Interviewer: The target is the cyanobacterial phycobilisome degradation protein NblA: MHMVLIRDIAHNAITTGSLSLANEQKLRLMLKQKYEQEDLEAFMNLQQAVILGKVKQQSRQIAS

The starting nanobody, numbered sequentially, is: QVQLVESGGGLVQTGDSLRLSCAASGRTFSIFEMGWFRQAPGKERELVAAILILVDDTYYADFAKGRFTISRDNAKNMLYLRMSSLKPEDTAVYYCAASSNIPREFTEEKADYWGQGTQVTVSS

Co-folded model of the target and the binder:
Amino acid sequence: MHMVLIRDIAHNAITTGSLSLANEQKLRLMLKQKYEQEDLEAFMNLQQAVILGKVKQQSRQIAS
Amino acid sequence: QVQLVESGGGLVQTGDSLRLSCAASGRTFSIFEMGWFRQAPGKERELVAAILILVDDTYYADFAKGRFTISRDNAKNMLYLRMSSLKPEDTAVYYCAASSNIPREFTEEKADYWGQGTQVTVSS
């Protein structure tokens, strides 16, 4: 694989337990483009992990 | 499985501000995008604003830009619509909606959950 997909960023964040500001910004840009159902599912899995506290979202920790 | 409850509507005067709230409850794991729609008498329901939950990416209809602000309280599963400089043409029933899908445009056909709506009436 030679390009970064939404699923790649989501999987990395779930694996490391952290979603950086930079990767959050990349996700925002990538969601404005065409994406596959697998990317959507991965994004939703990441959201669930954040809600459950399995992934720390850098932007929310700074803002609150 | 998910319930959406709007509040904050009412009768206000031209030029007033008003904040609508939407409480999401139940199993909200699958909610990916939320938004506000409105329907004025004799008109089609139209999107006002939407937000992607995880990354807070926002979208506004042209009539809302500069006057309305969508936001959410992450910890409370609350969605807000702050409306300022209200005009009689803003009179409508305002609906909170949520989707478990992300098309490039949040449409009412894509919304999986709806609130019952809250009336906003703006008098001259």

All structures and effects on binding here come from computation rather than experiment.

What does S100T do to binding?

Designer: Predicted binding is about the same. This adds a methyl group in CDR3, but neither version has a reliable pose on the target, so the parent sequence stays.

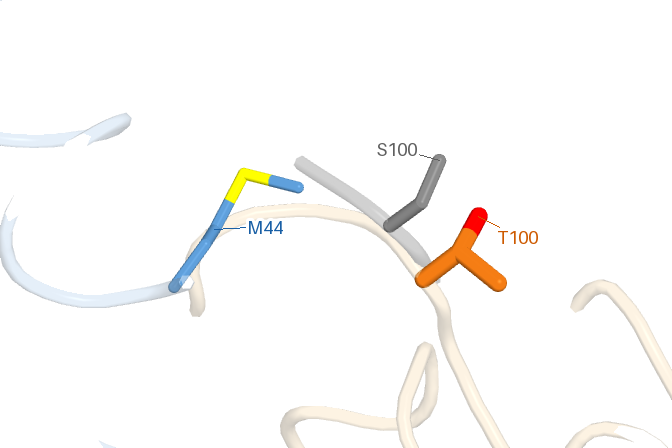
S100T near target Met44, with the old side chain gray, the new one orange and target residues blue. The close-ups each come from a single predicted structure, whose polar contacts are dashed; the text goes by what most predictions agree on, which may be fewer bonds.

Interviewer: Is L54Q worth synthesizing for tighter binding?

Designer: No, it is predicted to bind worse. A hydrophobic CDR2 side chain turns polar, though without a dependable pose I can't say what is lost.

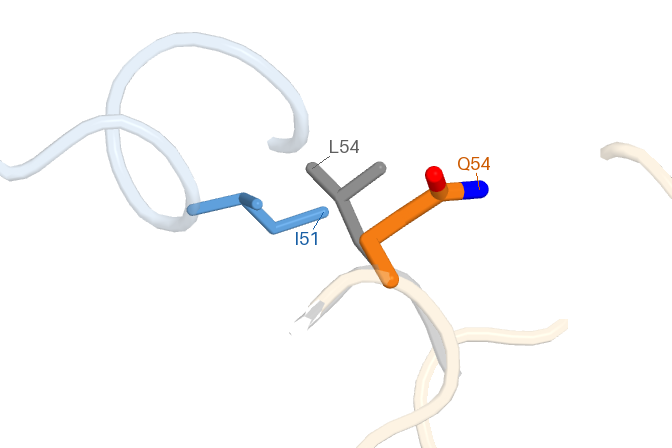
L54Q near target Ile51, with the old binder laid onto the new pose.

Interviewer: Does I53V+V55T gain or lose affinity?

Designer: It loses predicted affinity. Both mutations make CDR2 less hydrophobic, but the pose remains uncertain and their effects can't be separated.

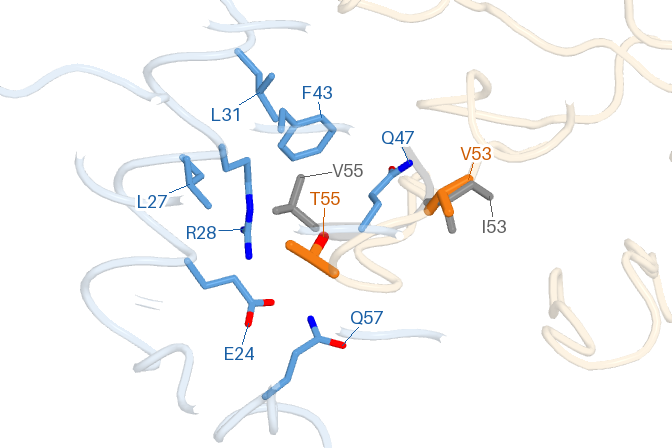
I53V+V55T with target Glu24, Leu27, Arg28, Leu31, Phe43, Gln47 and Gln57.

Interviewer: Would binding get stronger with L54A+R104T?

Designer: No, it is expected to weaken. CDR2 gives up bulk and CDR3 a positive charge, with no trustworthy contacts to show which matters.

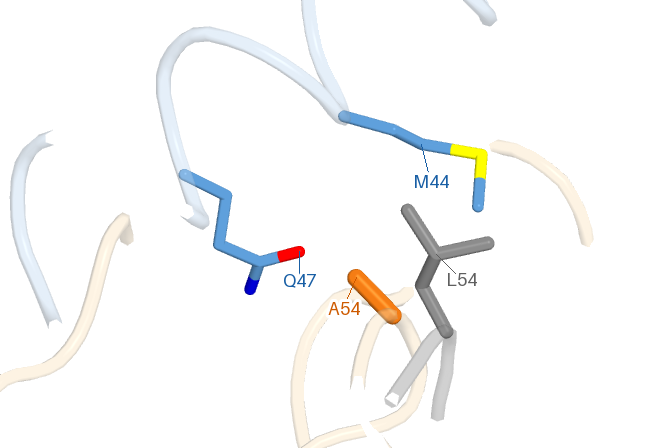
L54A near target Met44 and Gln47, with the old binder laid onto the new pose.

Interviewer: What is the consequence of V55H+I102V?

Designer: Modelled binding becomes weaker. A polar ring enters CDR2 and a CDR3 side chain shortens, but the unsettled pose offers no explanation.

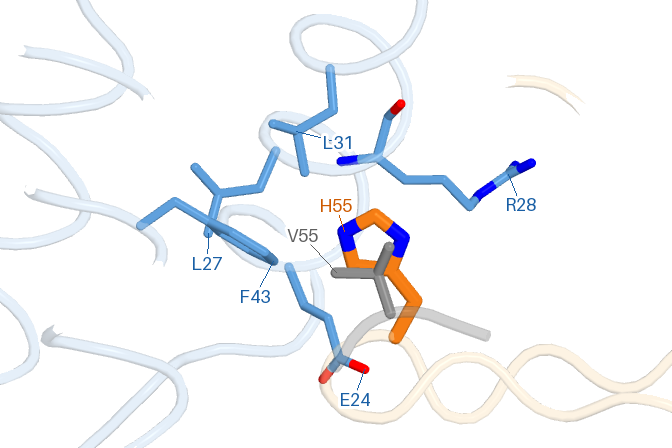
V55H with target Glu24, Leu27, Arg28, Leu31 and Phe43.

Interviewer: Is V55A+R104K worth making?

Designer: No, the prediction is poorer binding. It trims position 55 and keeps the charge at 104, again without a credible pose.

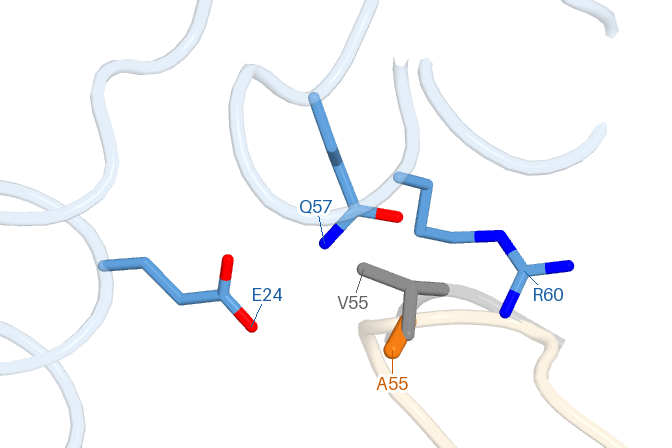
V55A near target Glu24, Gln57 and Arg60, with the old binder laid onto the new pose.

Interviewer: Tell me whether F32L+I102P gains or loses affinity.

Designer: Neither; computed affinity hardly moves. CDR1 loses an aromatic ring and CDR3 gains a rigid proline. With the placement unresolved, that says little about either position, and we still have the starting sequence as parent.

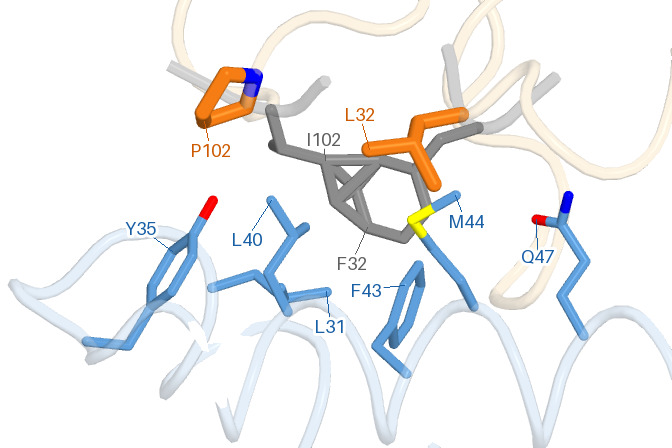
F32L+I102P with target Leu31, Tyr35, Leu40, Phe43, Met44 and Gln47.

Interviewer: If the binder carried P103K, would it bind more strongly?

Designer: Yes, it is predicted to, and this mutant becomes the parent sequence. A credible pose now emerges, although Lys103 in CDR3 only grazes target Gln37 and Leu40. Such light contact hardly explains the gain. Removing proline's backbone constraint may let the loop settle better.

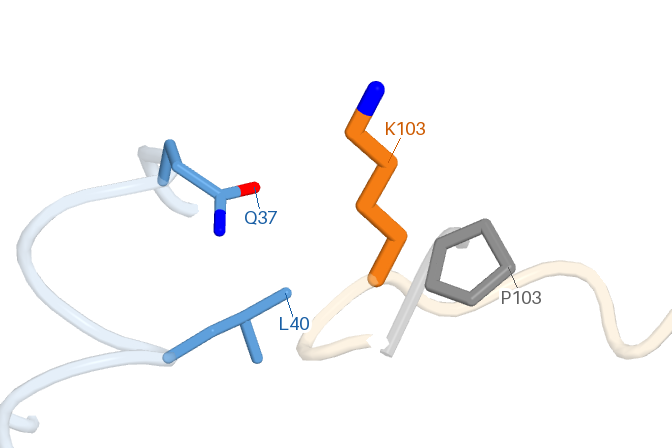
P103K near target Gln37 and Leu40, with the old binder laid onto the new pose.

Interviewer: How does F29Y+D57Y affect binding?

Designer: Predicted binding weakens. In the parent, CDR1's Phe29 rests against target Gln48, Ile51 and Leu52, while CDR2's Asp57 forms a salt bridge with target Lys32. The mutant has no reliable pose. Either the added hydroxyl at 29 or the lost charge at 57 could be responsible.

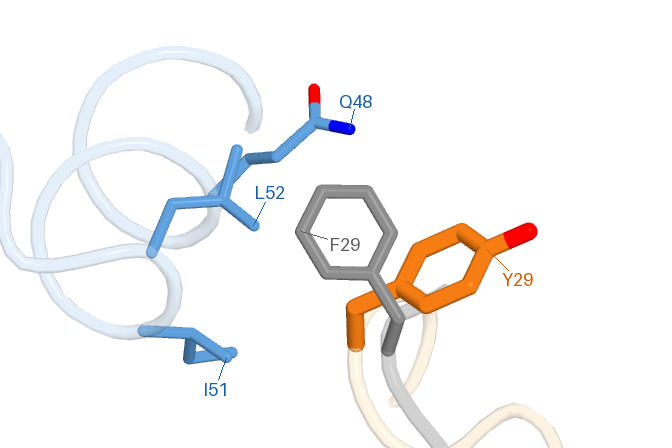
F29Y with target Gln48, Ile51 and Leu52.

Interviewer: Would F29R be worth synthesizing?

Designer: No, it is expected to bind worse. A charged side chain replaces the ring lying on target Gln48, Ile51 and Leu52, and the pose becomes uncertain. Arginine may suit that largely hydrophobic patch poorly in this parent.

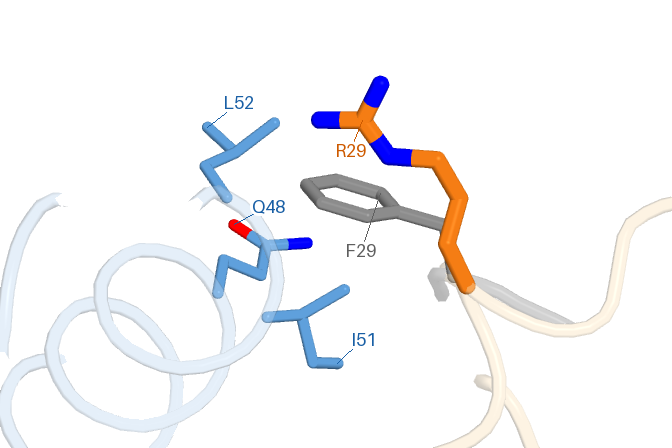
F29R with target Gln48, Ile51 and Leu52, the mutant laid onto the earlier design's pose.

Interviewer: Does I31N+I53L gain or lose affinity?

Designer: It loses a great deal of predicted affinity. The parent's Ile31 in CDR1 makes a backbone hydrogen bond to target Gln47. Its Ile53 leans on that same glutamine and makes a backbone hydrogen bond to target Arg60. No dependable pose survives. These beta-branched residues may help hold the loops in shape, but I can't apportion the loss.

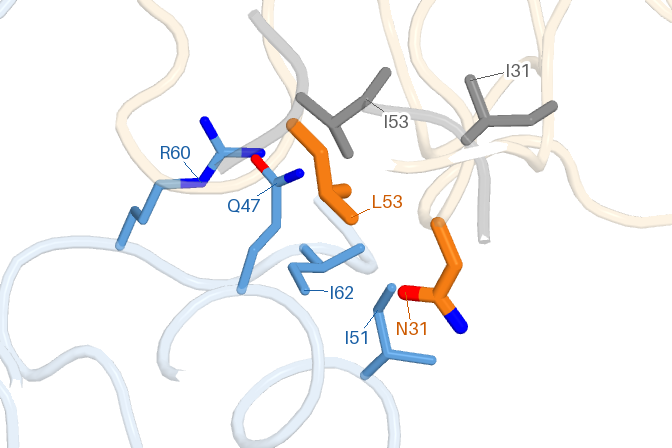
I31N+I53L with target Gln47, Ile51, Arg60 and Ile62.

Interviewer: Would F29R+L54F strengthen binding?

Designer: Yes, modelled binding improves, and this is the new parent sequence. The pose shifts. Arg29 leaves the patch Phe29 occupied, forming a salt bridge with target Glu41, lying along Met44 and hydrogen-bonding to Asn45. Phe54, like the leucine before it, packs against target Leu19, Phe43, Leu46 and Gln47 and keeps a backbone hydrogen bond to Gln57, but it loses the Val50 contact and the backbone bond to Gln47.

Elsewhere, binder Ile53 and framework Asn74 reach target Ile51, and binder Ile102 reaches target Leu31. Binder Leu52 and Val55 leave target Phe43, and the salt bridge to target Lys32 breaks. Since F29R alone fares worse, Phe54 may favor a pose in which arginine finds partners, though L54F has no separate test.

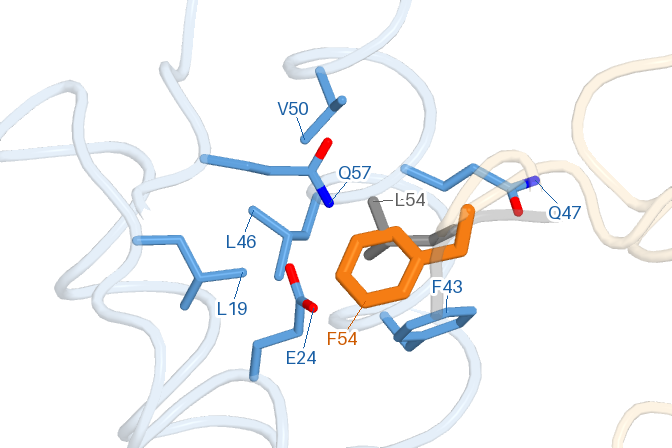
L54F with target Leu19, Glu24, Phe43, Leu46, Gln47, Val50 and Gln57.

Interviewer: What consequence does V55F+E105R have?

Designer: Predicted binding becomes much stronger, and both mutations carry forward. Val55 touches target Glu24 and Arg28; Phe55 keeps those and extends to Leu27, Leu31 and Phe43. Binder Phe54 also gains target Leu27, while binder Ile53 loses target Ile51 and binder Ile102 loses target Tyr35. Position 105 in CDR3 makes no lasting contact before or after. A larger ring covering hydrophobic helix surface is the plausible explanation, but the charge reversal could contribute indirectly.

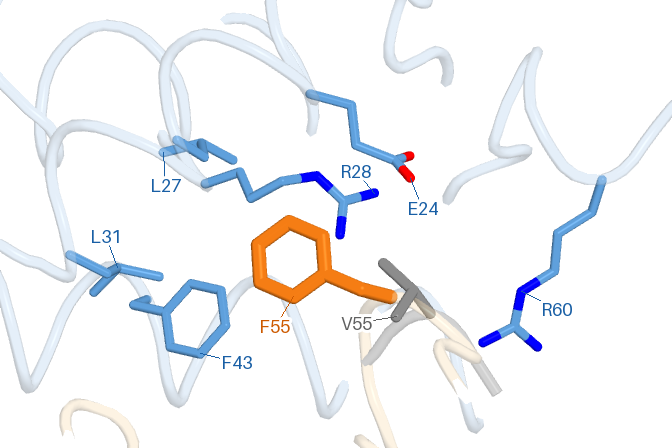
V55F with target Glu24, Leu27, Arg28, Leu31, Phe43 and Arg60.

Interviewer: Is D56G worth making?

Designer: Yes, it likely is: computed binding improves, so it joins the parent sequence. Asp56 in CDR2 rests against target Arg60, which glycine only brushes. Meanwhile binder Ile102 takes up contact with target Leu40 as binder Phe32 leaves it, and binder Lys103 gains a hydrogen bond to the backbone of target Leu31. Glycine permits backbone angles that other residues resist, so it may ease the turn beside the phenylalanines.

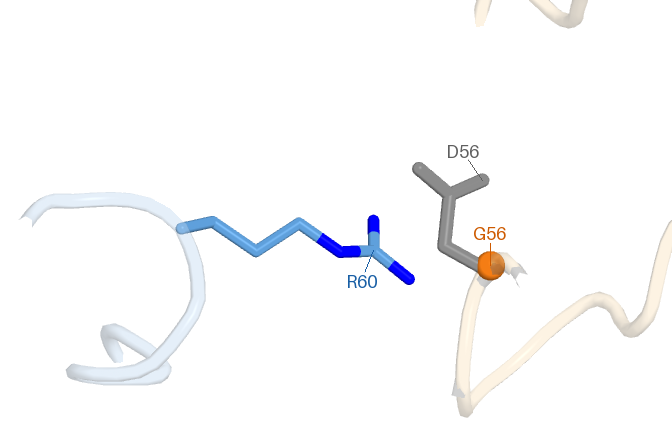
D56G with target Arg60.

Interviewer: Does R29S gain or lose affinity?

Designer: It loses predicted affinity. Serine keeps the backbone hydrogen bond to target Gln47 and touches Gln48, but gives up arginine's contacts with Glu41, Met44 and Asn45. Binder Phe54 also loses target Val50, a contact it has regained in the parent. This suggests that arginine's reach and charge are useful in the shifted pose.

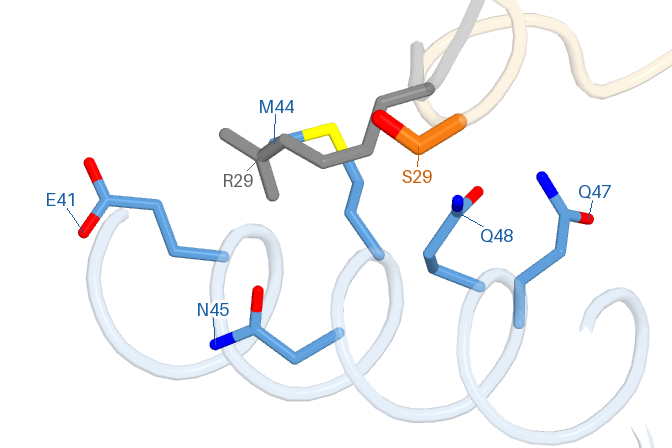
R29S with target Glu41, Met44, Asn45, Gln47 and Gln48.

Interviewer: Would binding get stronger with I53V+F54I?

Designer: No, it is predicted to weaken sharply. Val53 still packs against target Gln47 and adds a backbone hydrogen bond to Arg60. Ile54 keeps target Phe43, Leu46, Gln47 and Val50, but loses the ring's contacts with Leu19, Glu24 and Leu27, along with the backbone bond to Gln47. Binder Phe32 gains target Leu40 and Gln47, while CDR3 loses its Leu40 packing and its hydrogen bond to Leu31. I suspect the missing ring, although the mutations aren't separated. The parent stays.

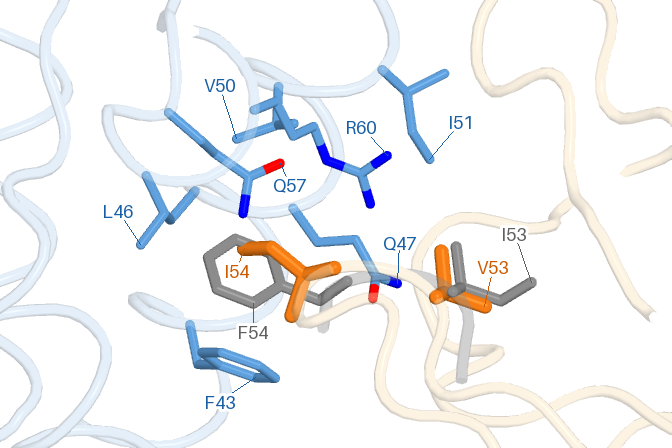
I53V+F54I with target Phe43, Leu46, Gln47, Val50, Ile51, Gln57 and Arg60.

Interviewer: Which design comes out best overall?

Designer: The one carrying F29R+L54F+V55F+D56G+P103K+E105R, which has a confidently modelled interface and far better predicted binding than the start: QVQLVESGGGLVQTGDSLRLSCAASGRTRSIFEMGWFRQAPGKERELVAAILIFFGDTYYADFAKGRFTISRDNAKNMLYLRMSSLKPEDTAVYYCAASSNIKRRFTEEKADYWGQGTQVTVSS

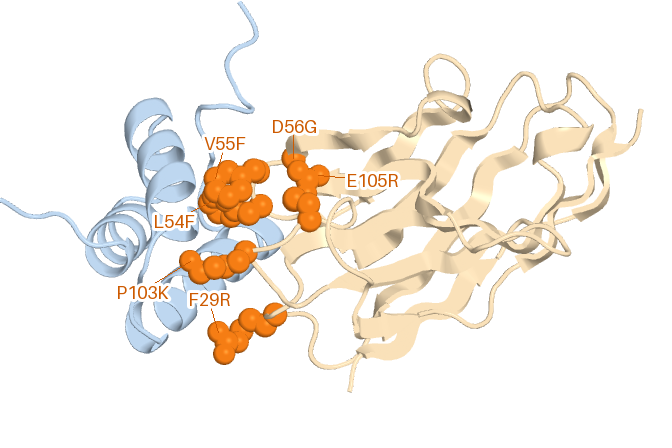
The final complex, with the target pale blue, the binder pale orange and side chains differing from the start as orange spheres.

Interviewer: What does this target want from a binder?

Designer: The predictions favor aromatic side chains at binder positions 54 and 55, covering the hydrophobic surface around target Leu19, Leu27, Leu31, Phe43, Leu46 and Val50, followed by glycine at 56. Binder Phe32 and Ile102 extend that packing around target Phe43, and Ile31 and Ile53 engage target Gln47.

Around this core they favor charged side chains with partners: binder Arg29 with target Glu41, provided Phe54 accompanies it; binder Asp57, now paired with target Arg28; and binder Lys103, hydrogen-bonded to the backbone of target Leu31 and Gln33 and resting on Tyr35.

They disfavor proline at 103, aspartate at 56 and serine at 29. They also caution against small or polar residues at 54 and 55 and against replacing the isoleucines at 31 and 53, though that evidence comes mostly from paired mutations, often without a reliable pose.